Side-chain swaps in a minibinder against a 2Fe-2S ferredoxin-type protein

The target was a 2Fe-2S ferredoxin-type domain-containing protein from a Gammaproteobacteria bacterium.

Target sequence: MAKQQMSITVNGDLHELLVSDRQTLLDVIRDQLSLTGTKRGCTTGACGVCTINNEQGEAIFSCLTHALEWDGESITTIEGLESNGELDAMQTAFIEHGALQCGFCTPGVIMSAKAVVNKYPQPTEEQINAGMAGVLCRCTGHIKVKQAIRNDHRIRTRAHQND

Starting binder sequence: PLSRANREYLLREMDKIADETESALVRRLMKRQVERLKREGFKYAEEVENAMTEIEDQLTDHRDKMALERAYDRLMRVVDEVEAEENQ

Predicted structure:
């Protein structure tokens, strides 16, 4: 197989890699960078467990895109949400609201939830539902996840002002 | 905190949504929460949200959980409306 050199910034760290034109972004993340928090699931876009964020904070299904399309780009995976030993507000919101699912689904759900609040810091129910439509776990009925998304702002505000 | 008028409106809509849910169990549990919220009072829409997650903890059947989620979605649209009015 022909391999090409690419560069990609992942969680703030620049990586220079040799990749084939058949490798997905998910393959690079898991197999070459050993960032296994991003999961392999259905590989069809139906489950969303492979979700990461692009530089703009948007949700990307890493299994549906070729790695070489990301040459020179920046992405964030679940491992990049924690900073200086502190959880991201969304991770904290999931814990506080008991929105945890099995460890397989939770990373993708959190990254999709981040994409919602990156665009809408205090999202309405419609904005939450639209942004989460492609990533909801096979176990539908988890309203605690939606509650955590609605309350991410309160946790972020609490951390800054302590009021 | 929510005004008295908006608290009463929110409870009327929660009761209406309970009547329209496809699950008899979800309807019964939501009605109990409506009665509790009327009796004990509440100040914030978050307390209605919490009542719905308490119901989720009591469900084991997937169909009941889906019915609750649909009821939750409808109720949160009402919450969005009420909170927008309070904030103007």
């Amino acid at each position: 197989m022909a391999k090409q050199q690419m560069s990609i910034t992942v969680n703030g760290d620049l990586h220079e890699l040799l990749v084939s034109d058949r490798q997905t972004l998910l393959d690079v993340i898991r197999d070459q960078l050993s960032l296994t928090g991003t999961k392999r699931g259905c590989t069809t876009g139906a489950c969303g467990v492979c979700t990461i964020n692009n530089e703009q904070g948007e949700a990307i299904f890493s299994c549906l895109t070729h790695a070489l399309e990301w040459d020179g780009e920046s992405i964030t995976t679940i491992e990049g949400l924690e900073s200086n030993g502190e959880l991201d507000a969304m991770q904290t919101a999931f814990i506080e609201h008991g929105a945890l699912q099995c460890g397989f689904c939770t990373p993708g759900v959190i990254m999709s939830a981040k994409a919602v609040v990156n665009k809408y810091p205090q999202p309405t129910e419609e904005q939450i539902n639209a942004g989460m439509a492609g990533v909801l776990c096979r176990c539908t009925g988890h309203i605690k996840v939606k509650q955590a998304i609605r309350n991410d702002h309160r946790i972020r505000t609490r951390a800054h002002q302590n009021d | 905190p929510l005004s008295r008028a908006n608290r009463e409106y929110l409870l009327r809509e929660m009761d209406k949504i309970a009547d329209e849910t496809e699950s008899a169990l979800v309807r019964r549990l939501m009605k109990r929460q409506v009665e509790r919220l009327k009796r004990e009072g509440f100040k914030y829409a978050e307390e209605v949200e919490n009542a719905m997650t308490e119901i989720e903890d009591q469900l084991t059947d997937h169909r009941d959980k889906m019915a609750l989620e649909r009821a939750y979605d409808r109720l949160m649209r009402v919450v969005d409306e009420v909170e927008a009015e309070e904030n103007q």

All structures and binding outcomes here are predictions from computed models, and none was measured.

The first trial made the swap Met76Asp in the binder's fourth helix, where methionine lay against the target's Glu125 and Arg150. The predicted effect on binding was strongly negative, and the starting design remained the incumbent, the best design so far. The variant could not be placed reliably on the target. Aspartate probably lacked methionine's reach and nonpolar surface, and it may also have been repelled by Glu125.

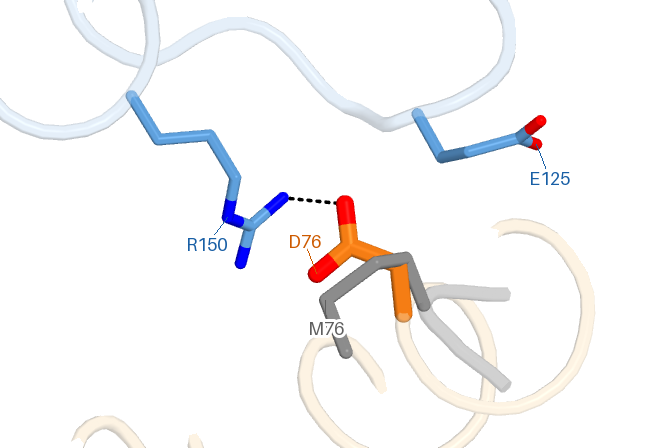
Met76Asp beside the target's Glu125 and Arg150, with the old side chain in gray, the new one in orange and target residues in blue. In every panel, a dashed line is a polar contact in that particular model; the text follows the consensus of the predictions, so the two can differ.

The second trial was Glu56Asp + Met66Gln. Glu56, in the binder's third helix, touched the target's Gly141 and Ile143 and hydrogen-bonded to the backbone of its His142, while Met66 had no lasting target contact. Engineered into the incumbent, the pair was predicted to tighten binding, and both swaps were carried forward. Asp56 kept only the Ile143 contact, Gln66 stayed off the interface, and the binder's Glu49 gained a hydrogen bond to the target's Asn151. That bond may have helped, but neither swap could be credited alone.

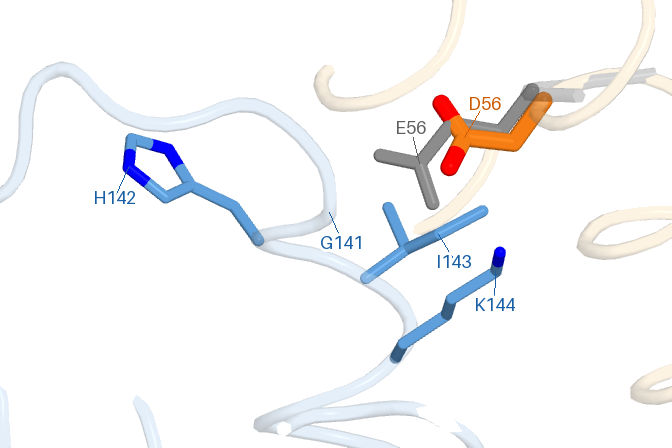
Glu56Asp near the target's Gly141, His142, Ile143 and Lys144.

Glu46Asn + Glu49Tyr changed neighboring turns of the third helix. Glu46 formed a salt bridge with the target's Arg154, and Glu49 made the bond to Asn151. For this variant, modeled association was heavily disfavored relative to the incumbent, and no trustworthy complex emerged. Lost negative charge near the target's arginines or the bulk of tyrosine could have been responsible.

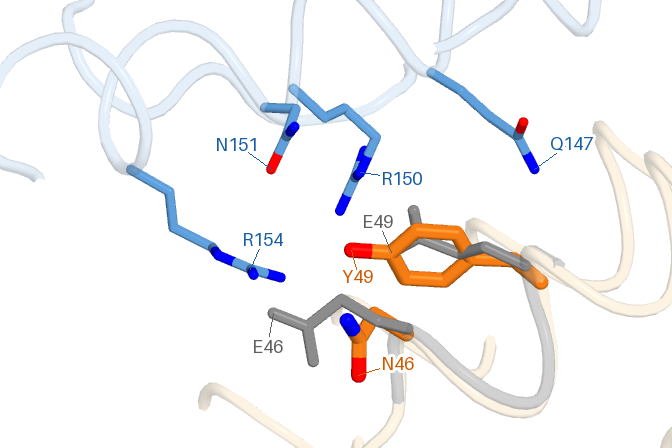
Glu46Asn + Glu49Tyr with the target's Gln147, Arg150, Asn151 and Arg154.

Next came Met76Gln + Asp80Leu. Met76 still rested on the target's Glu125 and Arg150. One turn along, Asp80 touched the target's Thr124, hydrogen-bonded to the Glu125 backbone and formed a salt bridge with Arg150. When introduced together, the swaps severely impaired predicted binding, leaving the binder's position uncertain. Leucine could make neither of aspartate's polar bonds, and glutamine made position 76 more polar, so either might have done the damage.

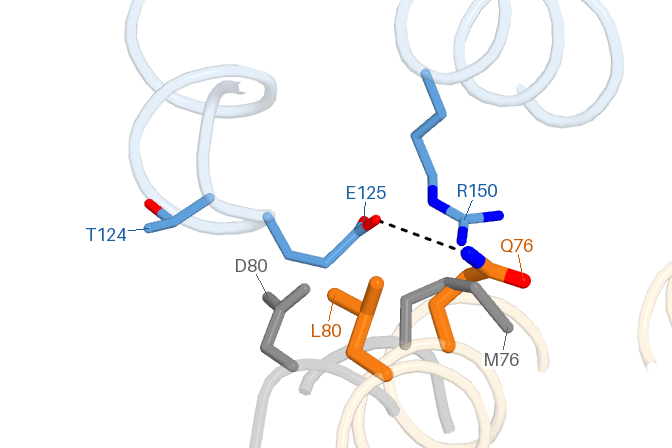
Met76Gln + Asp80Leu with the target's Thr124, Glu125 and Arg150.

The fifth trial, Glu69Arg + Tyr72Ile, stayed on the fourth helix. Glu69 hydrogen-bonded to the target's His142, touched that residue and Ile143, and formed a salt bridge with its Lys146. Tyr72 lay against Ile143 and Lys146. The modeled complex was likely far looser than with the incumbent, and had no dependable geometry. Arginine would have brought positive charge toward a lysine, while isoleucine offered less covering surface than an aromatic ring.

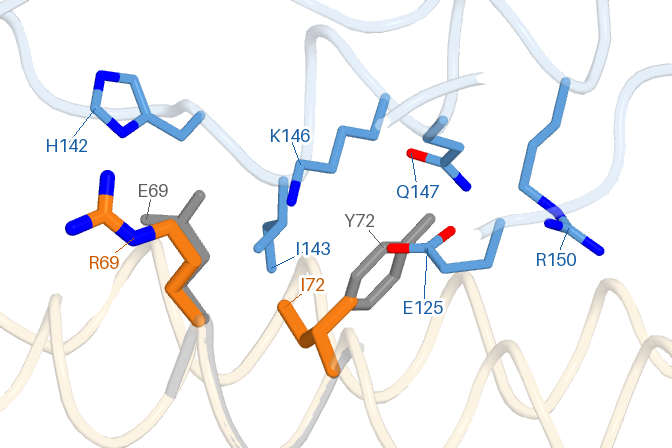
Glu69Arg + Tyr72Ile laid onto the earlier design's pose, near the target's His142, Ile143 and Lys146.

Thr53His + Asp80Tyr involved both helices. Thr53 sat against the target's Ile143 and Lys144, and Asp80 held its bonds to the target's Glu125 backbone and Arg150. The predicted outcome was a greatly destabilized complex, with no settled binding position. Both swaps put rings where small side chains had been, so crowding was plausible, as was a cost from losing the Asp80 charge.

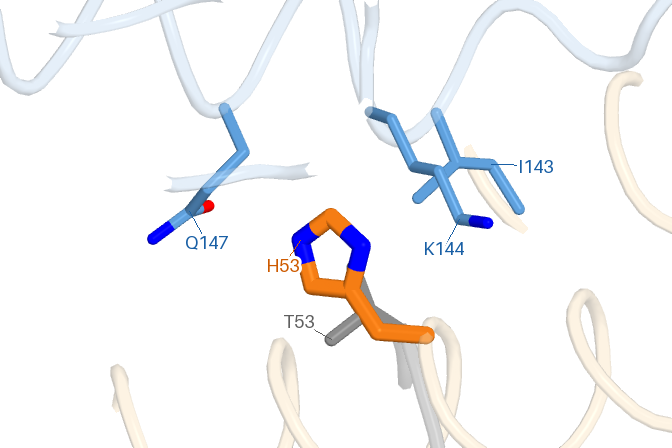
Thr53His near the target's Ile143, Lys144 and Gln147.

In Glu49Met + Leu68Gln, the original glutamate hydrogen-bonded to the target's Asn151 and the leucine touched its Ile143. The computed effect on binding was sharply negative, and the variant could not be located with confidence on the target. The pair had put a nonpolar side chain opposite a polar partner and a polar one opposite a nonpolar partner, and either mismatch may have mattered.

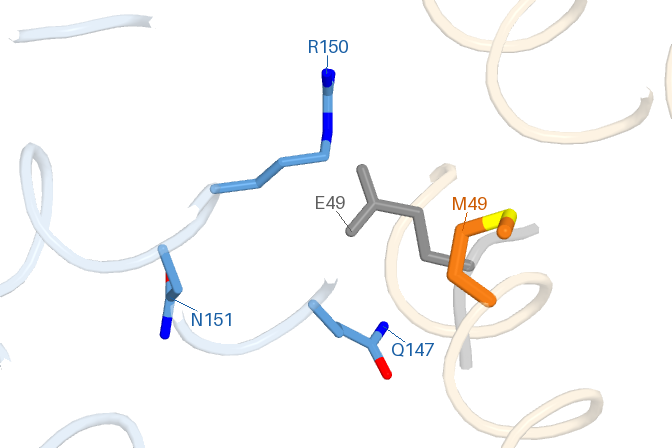
Glu49Met near the target's Gln147, Arg150 and Asn151.

The eighth trial was Asn50Asp + Asp56Ala. Asn50, in the third helix, hydrogen-bonded to the target's Gln147, and Asp56 touched its Ile143. Built into the incumbent, the swaps were predicted to loosen binding and were dropped. Both new residues kept those contacts, but the binder's Glu69 lost its hydrogen bond to the target's His142. This distant change may have contributed, although the contacts at the swapped positions did not explain the result.

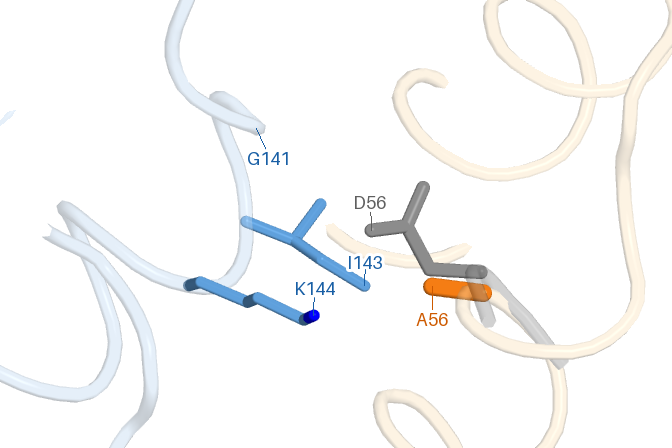
Asp56Ala near the target's Gly141, Ile143 and Lys144.

Glu49Trp + Thr53Asn replaced the glutamate bonded to the target's Asn151 and the threonine resting on its Ile143 and Lys144. Predicted association was strongly disfavored relative to the incumbent, and no credible arrangement of the two proteins appeared. Like tyrosine and methionine at position 49, tryptophan removed a carboxylate, which suggested a shared cause. Each had come with another swap, however, and here asparagine might also have fitted poorly.

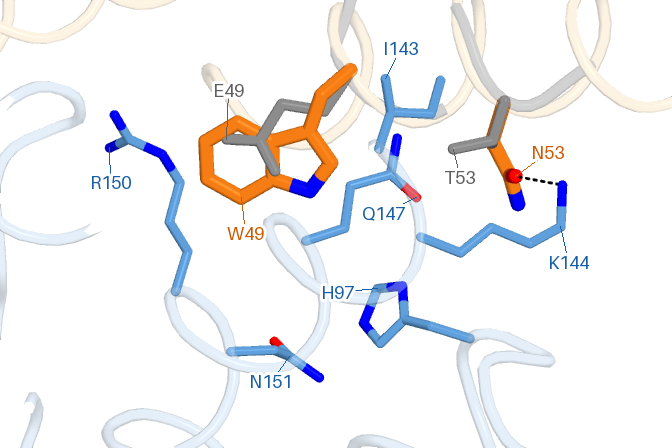
Glu49Trp + Thr53Asn with the target's Ile143, Lys144, Gln147, Arg150 and Asn151.

The tenth trial was His62Glu, at a fourth-helix position with no persistent target contact. When introduced into this binder, it had essentially no effect on predicted binding, and the incumbent stayed. Glu62 also remained off the interface. The binder's Glu49 lost its bond to the target's Asn151, and its Glu69 lost those to the target's His142 and Lys146. These bonds could apparently come and go at little cost, a reason for caution in explaining any result by one of them.

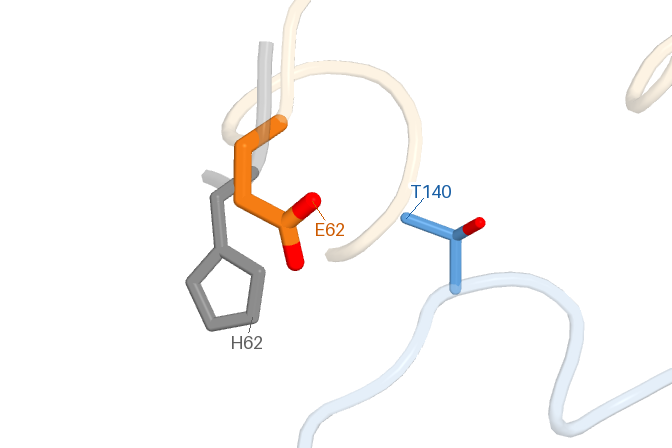
His62Glu near the target's Thr140.

Asp57Phe + Glu69Ser altered an acidic residue on each helix. Asp57 formed a salt bridge with the target's Lys144, while Glu69 engaged its His142, Ile143 and Lys146. The computed complex was likely much looser than with the incumbent, and its structure was unreliable. Removing both negative charges from opposite a lysine-bearing target helix was a likely cause, though their shares could not be separated.

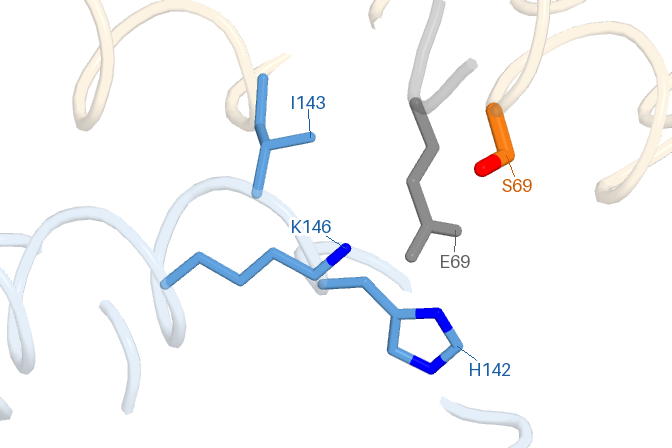
Glu69Ser laid onto the earlier design's pose, near the target's His142, Ile143 and Lys146.

Asp73Leu changed a fourth-helix residue in mixed surroundings: the aspartate formed a salt bridge with the target's Lys146 but lay close to the like charge of its Glu125. The predicted outcome was severe destabilization of the complex, with no convincing placement of the binder. Because this swap stood alone, it suggested that aspartate's polar interactions were worth more than relief from the nearby repulsion.

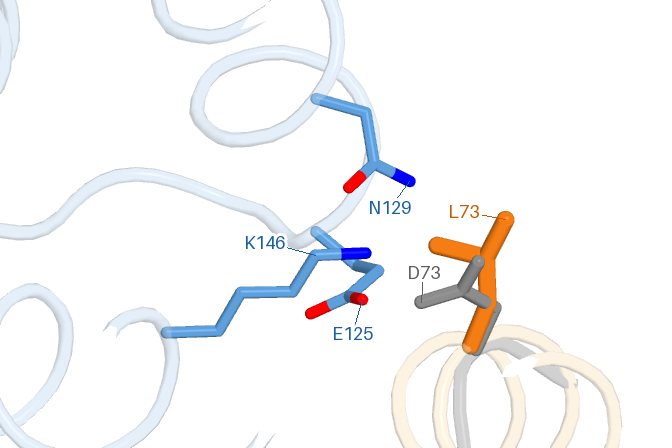
Asp73Leu laid onto the earlier design's pose, among the target's Glu125, Asn129 and Lys146.

The thirteenth trial was Glu49Tyr + Tyr72Phe. Glu49 hydrogen-bonded to the target's Asn151, and Tyr72 covered its Ile143 and Lys146. The modeled effect on binding was again strongly negative, and the binding position was unresolved. Phenylalanine kept the ring and lost only a hydroxyl, so suspicion fell more on Glu49Tyr, although a role for that hydroxyl was not excluded.

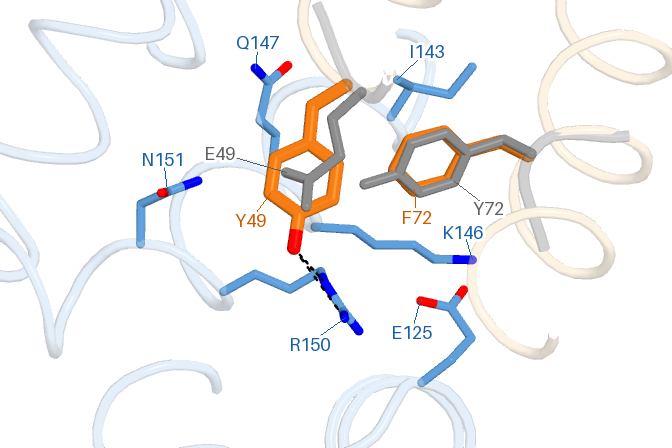
Glu49Tyr + Tyr72Phe with the target's Ile143, Lys146, Gln147, Arg150 and Asn151.

Glu46Ile replaced the third-helix glutamate that formed a salt bridge with the target's Arg154. Engineered into the incumbent, it was predicted to tighten binding and was carried forward. Ile46 only grazed the target's His97, Gln147, Asn151 and Arg154, while the binder's Asp73 gained contact with the target's Glu125. The salt bridge was evidently dispensable in the model, perhaps because exposed charge pairs compete with water. Such faint new contacts did not fully explain the gain.

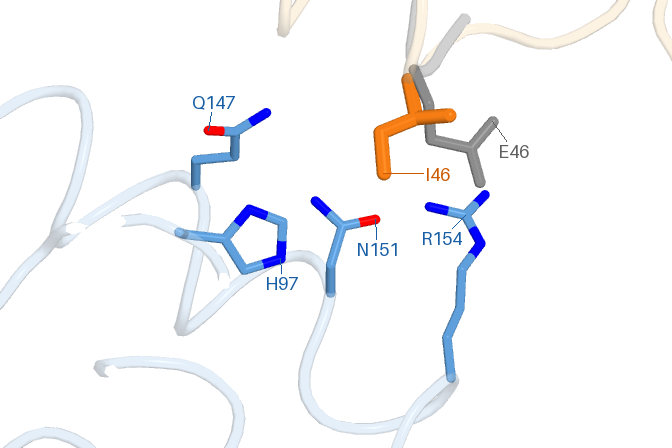
Glu46Ile with the target's His97, Gln147, Asn151 and Arg154.

Next was Thr53Ser + His62Glu. Thr53 rested on the target's Ile143 and Lys144, and His62 still had no regular partner on the target. Predicted association was favored over the incumbent, and both swaps were kept. Ser53 hydrogen-bonded to Lys144 through both backbone and side chain, while Glu62 stayed clear. The binder's Asp56 and Glu69 gained salt bridges to the target's Lys144 and Arg138, respectively, and its Asp73 traded contact with the target's Glu125 for a hydrogen bond to Asn129. Salt bridges from the binder's Glu49 to Arg150 and Glu69 to Lys146 disappeared.

Losing threonine's methyl group may have let the helices settle differently. Serine was the likelier contributor because His62Glu alone had been neutral, though that test preceded Ile46.

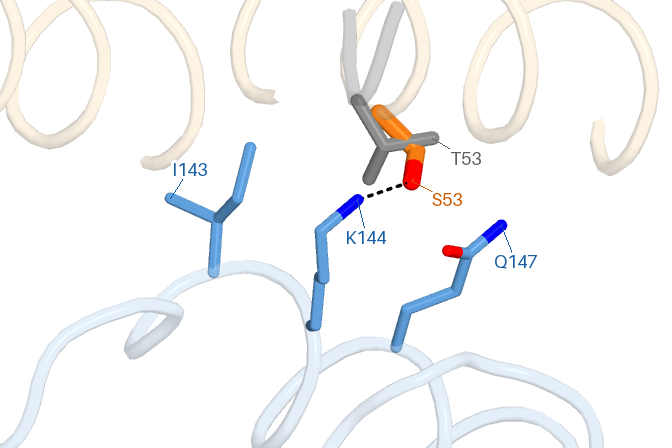
Thr53Ser near the target's Ile143, Lys144 and Gln147.

The sixteenth trial was Glu69Lys + Met76Ala. Glu69 now paired with the target's Arg138 and touched its Ile143, and Met76 lay against its Glu125 and Arg150. When introduced into this binder, the swaps greatly impaired predicted binding and gave no reliable complex, so the incumbent stood. Lysine would have faced a like charge, and alanine removed most of methionine's contact surface. Either could have accounted for the loss.

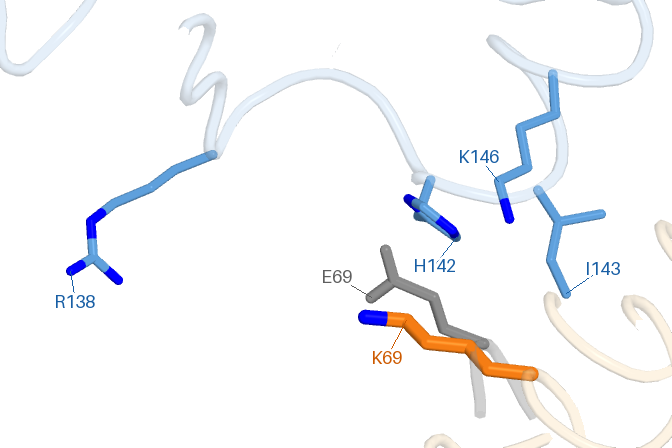
Glu69Lys near the target's Arg138, His142, Ile143 and Lys146.

The best design overall carried Glu46Ile + Thr53Ser + Glu56Asp + His62Glu + Met66Gln. It had a confidently modeled interface and was predicted to bind far better than the starting design.

Final binder sequence: PLSRANREYLLREMDKIADETESALVRRLMKRQVERLKREGFKYAIEVENAMSEIDDQLTDERDKQALERAYDRLMRVVDEVEAEENQ

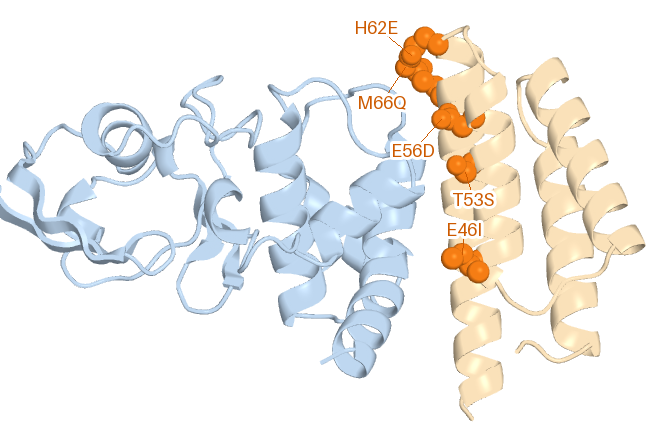
The whole final complex, with the target in pale blue, the binder in pale orange and side chains that differ from the start as orange spheres.

Against this target, the predictions favored acidic and polar side chains around a few nonpolar contacts. On the binder's third helix, Asp56 and Asp57 paired with the target's Lys144, a small Ser53 hydrogen-bonded to that lysine, and Glu49 and Asn50 met the target's Asn151 and Gln147. Position 46 did better with isoleucine than with glutamate. On the fourth helix, the binder's Leu68 and Tyr72 covered the target's Ile143, and its long, nonpolar Met76 lay across the target's Glu125 and Arg150. The binder's Glu69, Asp73 and Asp80 supplied carboxylates for the target's Arg138, Asn129 and Arg150, respectively.

The clearest swaps to avoid, each tested alone, were aspartate at binder position 76 and leucine at 73. With less certainty, because they came in pairs, the predictions also disfavored removing the acid at 49, 57, 69 or 80, placing positive charge at 69, enlarging 53, making 68 polar, and shrinking 72 or 76.